An aspartate on a loop marks one end of this site on the effector-binding domain-containing protein, and a helix studded with glycines forms much of the rest. The binder is a nanobody, and each chain is numbered sequentially as shown.

Target: MDYEIKLLDLPAQPVLIMHAVLPVEKLPEFFGKAFGGVMAYLGEIGEAPTGMPFGAYYNLDMSALEIEAGFPVAHKLPDRGELLCKEIPAGKFVSTVHRGAYDTMVPAYEAMTEWAKTNHLEPSGVAYEYYLNDPSADPSIVAETEVRFPVKE

Starting nanobody: QVQLVESGGGLVQAGDSLRLSCAASGRTSSITTMAWFRQAPGKEREFVAAIDWSDGITYYADSVRGRFTISKDNAKNTVNLRMNSLKSEDTAIYYCAANRANLRNLVSHDYVYQYWGQGTQVTVSS

The nanobody's third binding loop, CDR3, reaches from that aspartate, D134, to the target helix bearing F35, M39 and G43. Mutated residues always belong to this loop, and the partners they touch belong to the target. Each candidate is made from the baseline, the best design so far, and compared with it. All structures are computed, and every effect comes from comparing modelled interfaces, not from measurement.

The first candidate combines N99V and H109R. N99 has no steady partner, while H109 rests against target D134 and hydrogen-bonds to its backbone. The pair is predicted to be helpful and becomes the baseline. V99 grazes M39, and R109 forms a salt bridge with D134. Pairing opposite charges is a plausible reason, though valine may contribute.

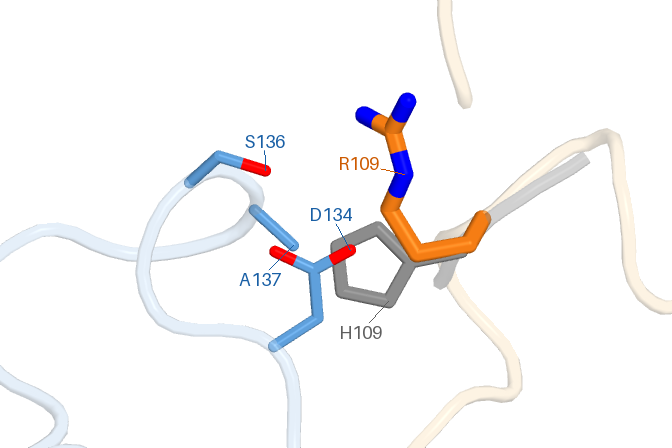
H109R beside target D134, S136 and A137, with the old side chain gray, the new one orange and target residues blue. In every panel, a dashed line is a polar contact in that particular model; the text goes by what most predictions agree on, which may be fewer bonds.

N105S and L106G shorten two neighbors: N105 touches target N133, and L106 lies against M52, P53, N133 and D134. The calculation strongly disfavors this candidate and finds no reliable placement for it. Losing leucine's broad packing may be responsible, but the serine could matter too.

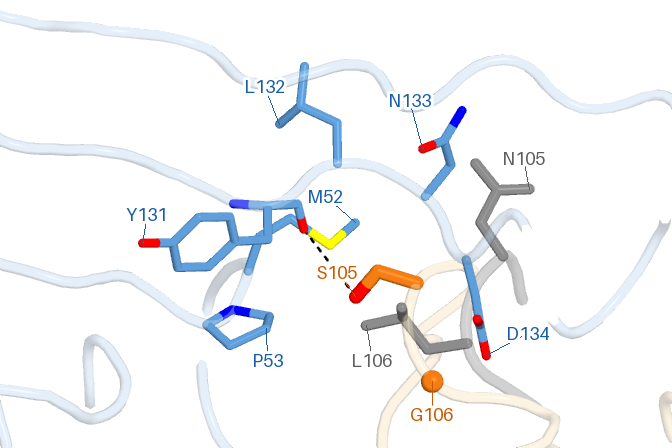
N105S and L106G near target M52, P53, N133 and D134.

L106F exchanges the same leucine for an aromatic residue. Predicted affinity is higher, and the mutation is kept. F106 gives up target M52, retains P53, N133 and D134, and adds Y131 and L132. The flat ring probably covers this stretch more fully than leucine does.

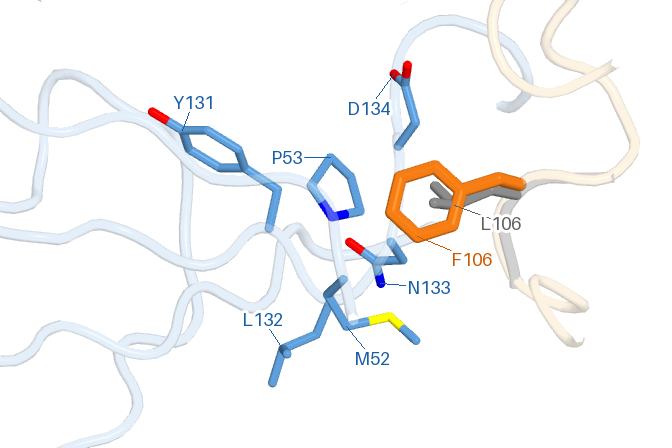
L106F among target M52, P53 and Y131 through D134.

Next, R100S removes an arginine that brushes target G46 and A48, while F106E replaces the ring lying on P53 and Y131 through D134. Together they are predicted to be very harmful, and the complex has no dependable geometry. A glutamate would plausibly both lose the ring's packing and repel D134, although its effect is not isolated.

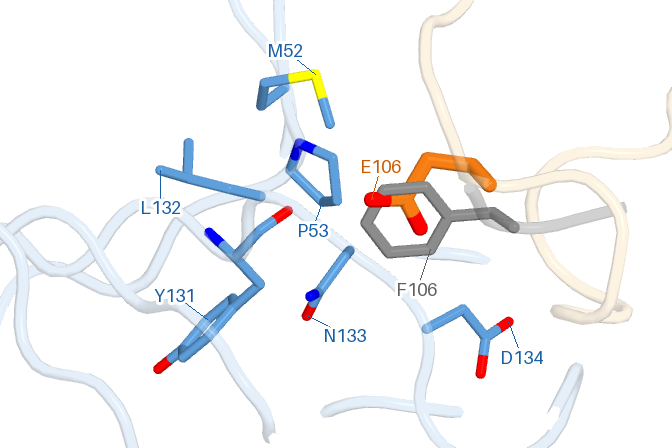
F106E with target P53, Y131 and D134.

Q114Y alters a glutamine that sits against target M39 and G43 and hydrogen-bonds to the backbone of E47. Predicted affinity is much lower. Tyrosine meets A40, G43 and E44 instead, and the nanobody's Y111 and Y115 lose their hydrogen bonds to target D134 and G43. Nanobody D62 also approaches the like-charged target D138. The bulky ring appears to shift the whole interface.

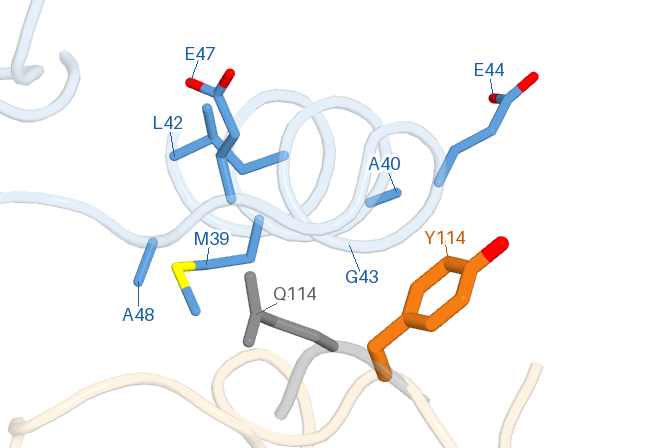
Q114Y alongside target M39, A40, G43, E44 and E47.

F106L with V112M returns leucine to the ring's place by target P53 and Y131, and lengthens a valine that only skims M39. The calculation disfavors the pair. M112 reaches P53 and F71, but L106 lacks the Y131 contact, and nanobody N105 and Y111 lose their hydrogen bonds to target L132 and D134. Giving up phenylalanine may suffice to explain this, so methionine's own effect is uncertain.

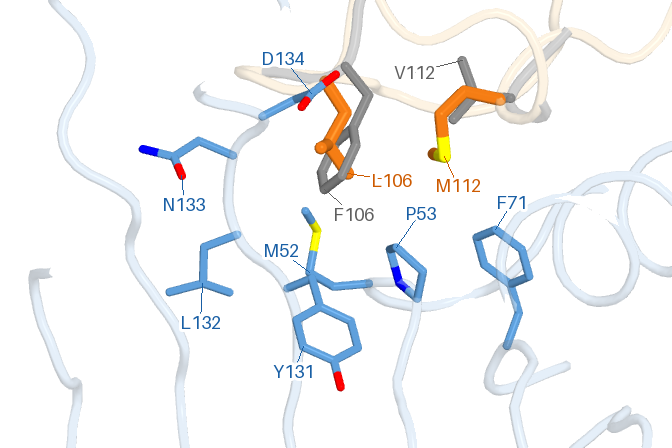
F106L and V112M near target P53, F71 and Y131.

Y111N and Y113R replace two tyrosines. Y111 leans on target F35 and hydrogen-bonds to D134, whereas Y113 has only marginal contact with M39. This candidate is predicted to diminish binding sharply. No trustworthy arrangement emerges, possibly because asparagine is too short to span Y111's partners, though Y113R may share the blame.

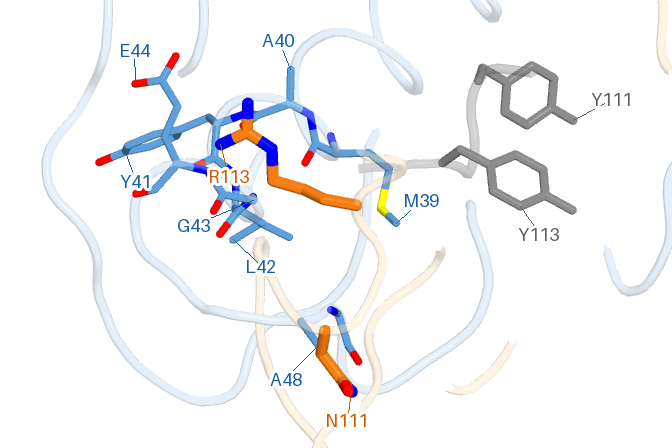
Y111N and Y113R laid onto the earlier design's pose, with target M39 through E44, A48 and P49.

Y111M changes only the tyrosine linking target F35 and D134. It is predicted to be harmful. Methionine still touches F35 but has no hydroxyl to offer D134, which suggests that nonpolar packing does only part of tyrosine's job.

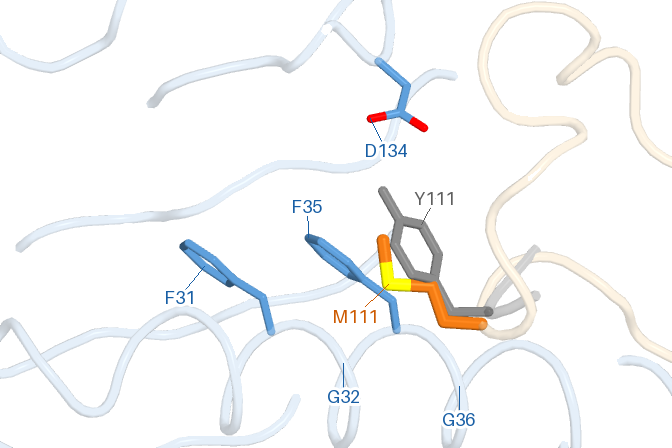
Y111M with target G32, F35, G36 and D134.

V112Q puts a polar amide in place of the valine at the edge of target M39. Predicted affinity falls steeply. Glutamine makes the same faint contact, yet nanobody Y111 loses its bond to target D134. Position 112 may therefore act indirectly, supporting the loop shape that positions its neighbor.

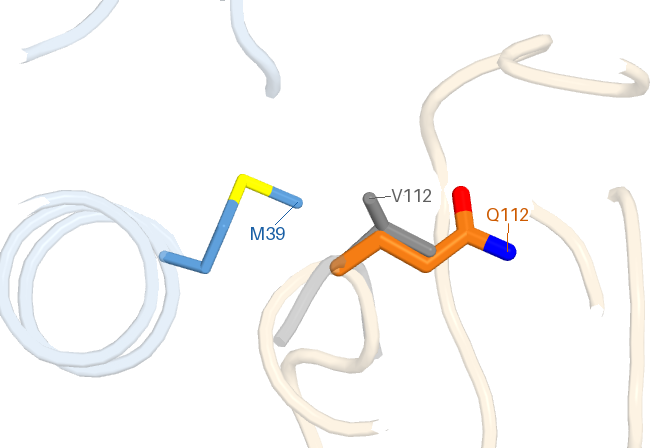
V112Q next to target M39.

Y115V affects a tyrosine that lies over target G43 and hydrogen-bonds to its backbone. The mutation is strongly disfavored by the calculation. Valine keeps no steady contact with the target. Glycine leaves the helix backbone accessible, but reaching it from here probably takes a longer side chain.

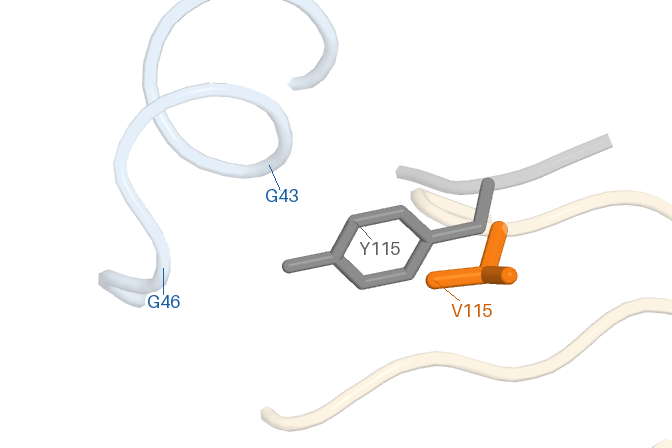
Y115V near target G43 and G46.

R109H and V112S replace the arginine paired with target D134 and the valine bordering M39. The combination is predicted to diminish binding greatly. H109 and nanobody S108 hydrogen-bond to D134, and S112 still grazes M39, but the salt bridge and Y111's bond to D134 are gone. The new bonds seem inadequate compensation, and a polar residue at 112 may again disturb the loop.

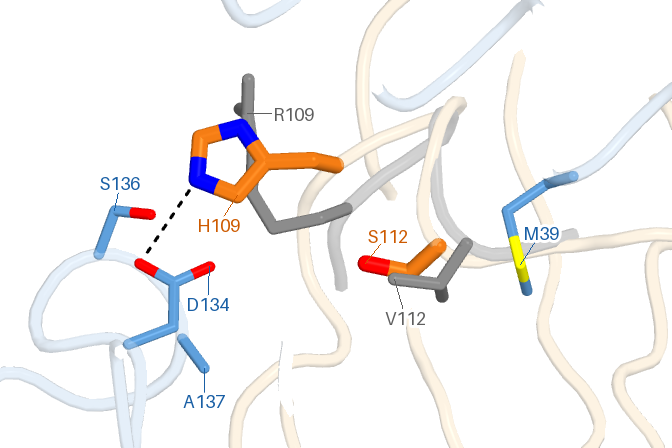
R109H and V112S with target M39, D134 and S136.

V99W and A101V enlarge two small residues, the first just reaching target M39 and the second resting on P49. Predicted affinity is far lower, with no convincing bound arrangement. Crowding is a reasonable guess, but it cannot be assigned to either position.

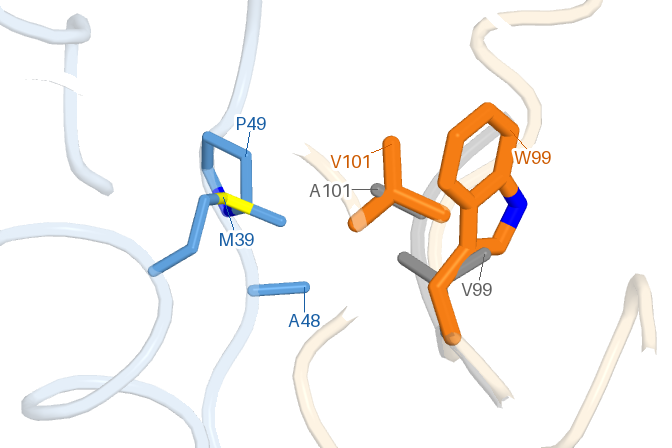
V99W and A101V near target M39, A48 and P49.

R100G and R109Y remove two arginines, one lightly touching target G46 and A48, the other salt-bridged to D134. The calculation disfavors them heavily. G100 skims A48, while Y109 hydrogen-bonds to the backbones of D134, S136 and A137. These bonds may not replace the charge pair, and glycine may also loosen the loop.

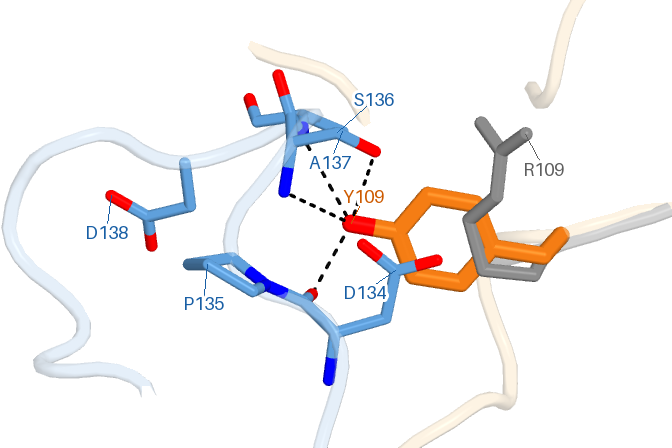
R109Y along target D134 through D138.

Y111G strips away the side chain that joins target F35 and D134. It is predicted to be very harmful, leaving the nanobody's position uncertain. The penalty exceeds methionine's, probably because glycine loses the packing as well as the hydrogen bond and adds flexibility.

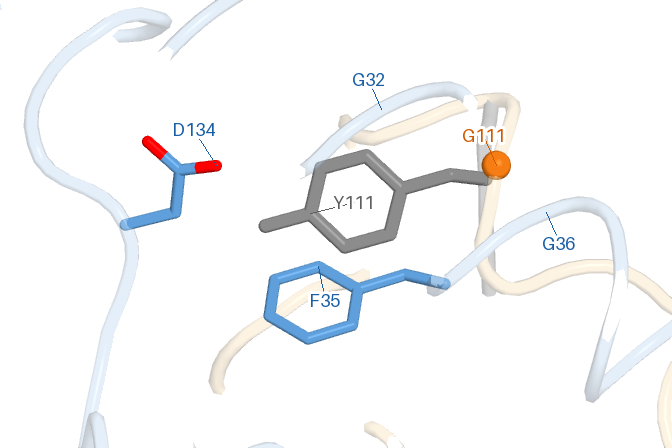
Y111G laid onto the earlier design's pose, with target G32, F35, G36 and D134.

In R100I with Q114G, the outgoing arginine brushes target G46 and A48, and the glutamine engages M39, G43 and the E47 backbone. Predicted affinity drops markedly. I100 settles against E47 and A48, but G114 scarcely reaches M39 and G43 and makes no bond to E47. Losing glutamine likely outweighs any benefit from isoleucine.

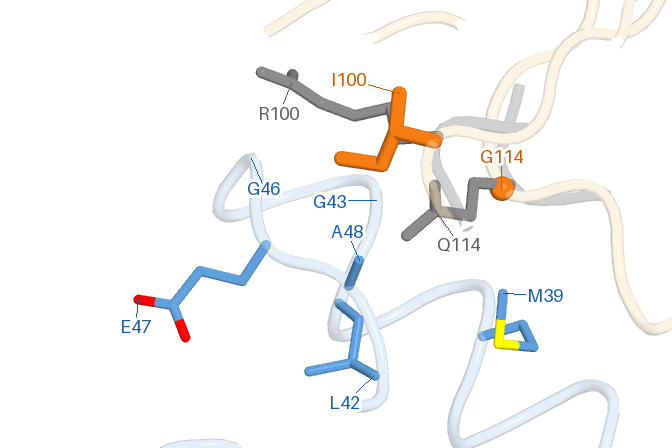
Q114G and R100I with target M39, G43, E47 and A48.

S108W and Y111Q change a serine on the fringe of target A137 and the tyrosine between F35 and D134. This pair is strongly disfavored by the calculation. W108 presses on A137, and Q111 contacts G32, F35 and G36 without bonding to D134. The result fits a preference for tyrosine at 111, although tryptophan's part is unresolved.

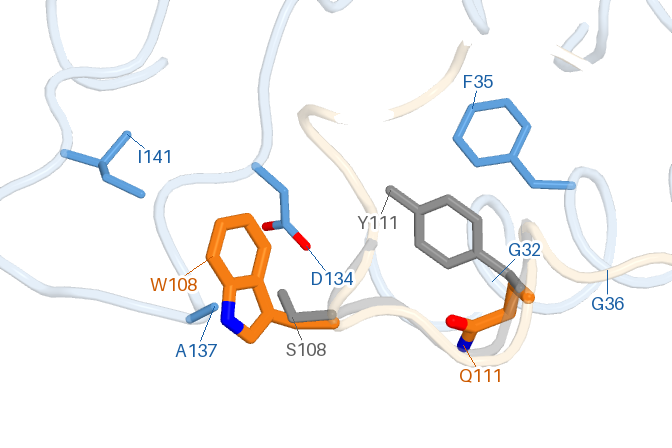
Y111Q and S108W near target G32, F35, G36, D134 and A137.

R100L and V112I modify two light contacts, arginine's with target G46 and A48 and valine's with M39. They are predicted to boost binding, and both enter the baseline. L100 rests on G46, I112 still only grazes M39, and the nanobody's framework Q1 regains contact with target I45. Leucine may fit the surface more snugly while isoleucine preserves valine's branched, nonpolar character, but neither can be credited alone.

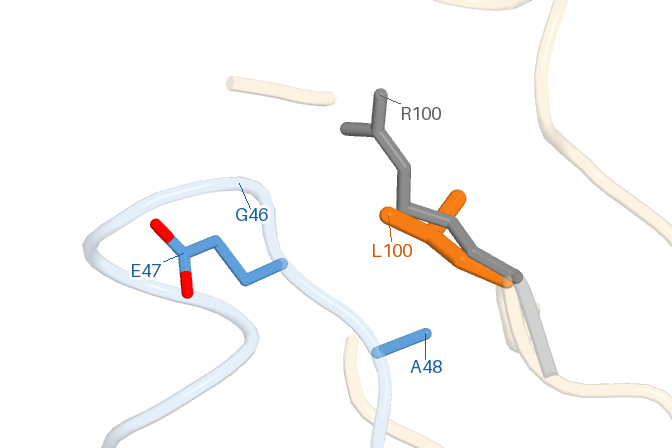
R100L beside target G46, E47 and A48.

This candidate is the best overall. It carries N99V, R100L, L106F, H109R and V112I, has a confidently modelled interface, and is strongly favored by the calculation over the starting nanobody.

Final nanobody: QVQLVESGGGLVQAGDSLRLSCAASGRTSSITTMAWFRQAPGKEREFVAAIDWSDGITYYADSVRGRFTISKDNAKNTVNLRMNSLKSEDTAIYYCAAVLANLRNFVSRDYIYQYWGQGTQVTVSS

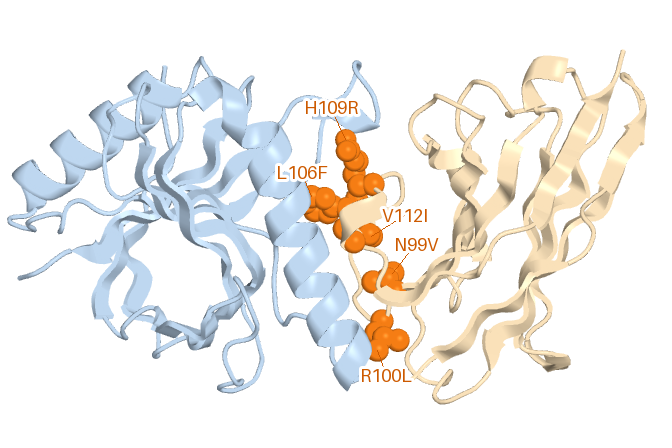
The final complex, with the target pale blue, the nanobody pale orange and side chains that differ from the start as orange spheres.

The predictions favor a binder that holds both the target's D134 loop and its glycine-rich helix. At the loop, they prefer phenylalanine at binder position 106 to cover P53 and Y131 through D134, arginine at 109 to pair with the aspartate, and tyrosine at 111 to link it with F35. At the helix, they prefer glutamine at 114 and tyrosine at 115, which combine packing with hydrogen bonds to the target's backbone. Medium-sized nonpolar residues suit binder positions 99, 100 and 112, though their gains appear only in paired mutations.

The changes to avoid, by the same predictions, are replacing Y111, shortening Y115, putting tyrosine at 114 and making 112 polar. Paired mutations also caution against glycine or an acid at 106, glycine at 114, loss of the charge at 109, and added bulk at 99 and 101. New contacts elsewhere are not expected to make up for losing these central interactions.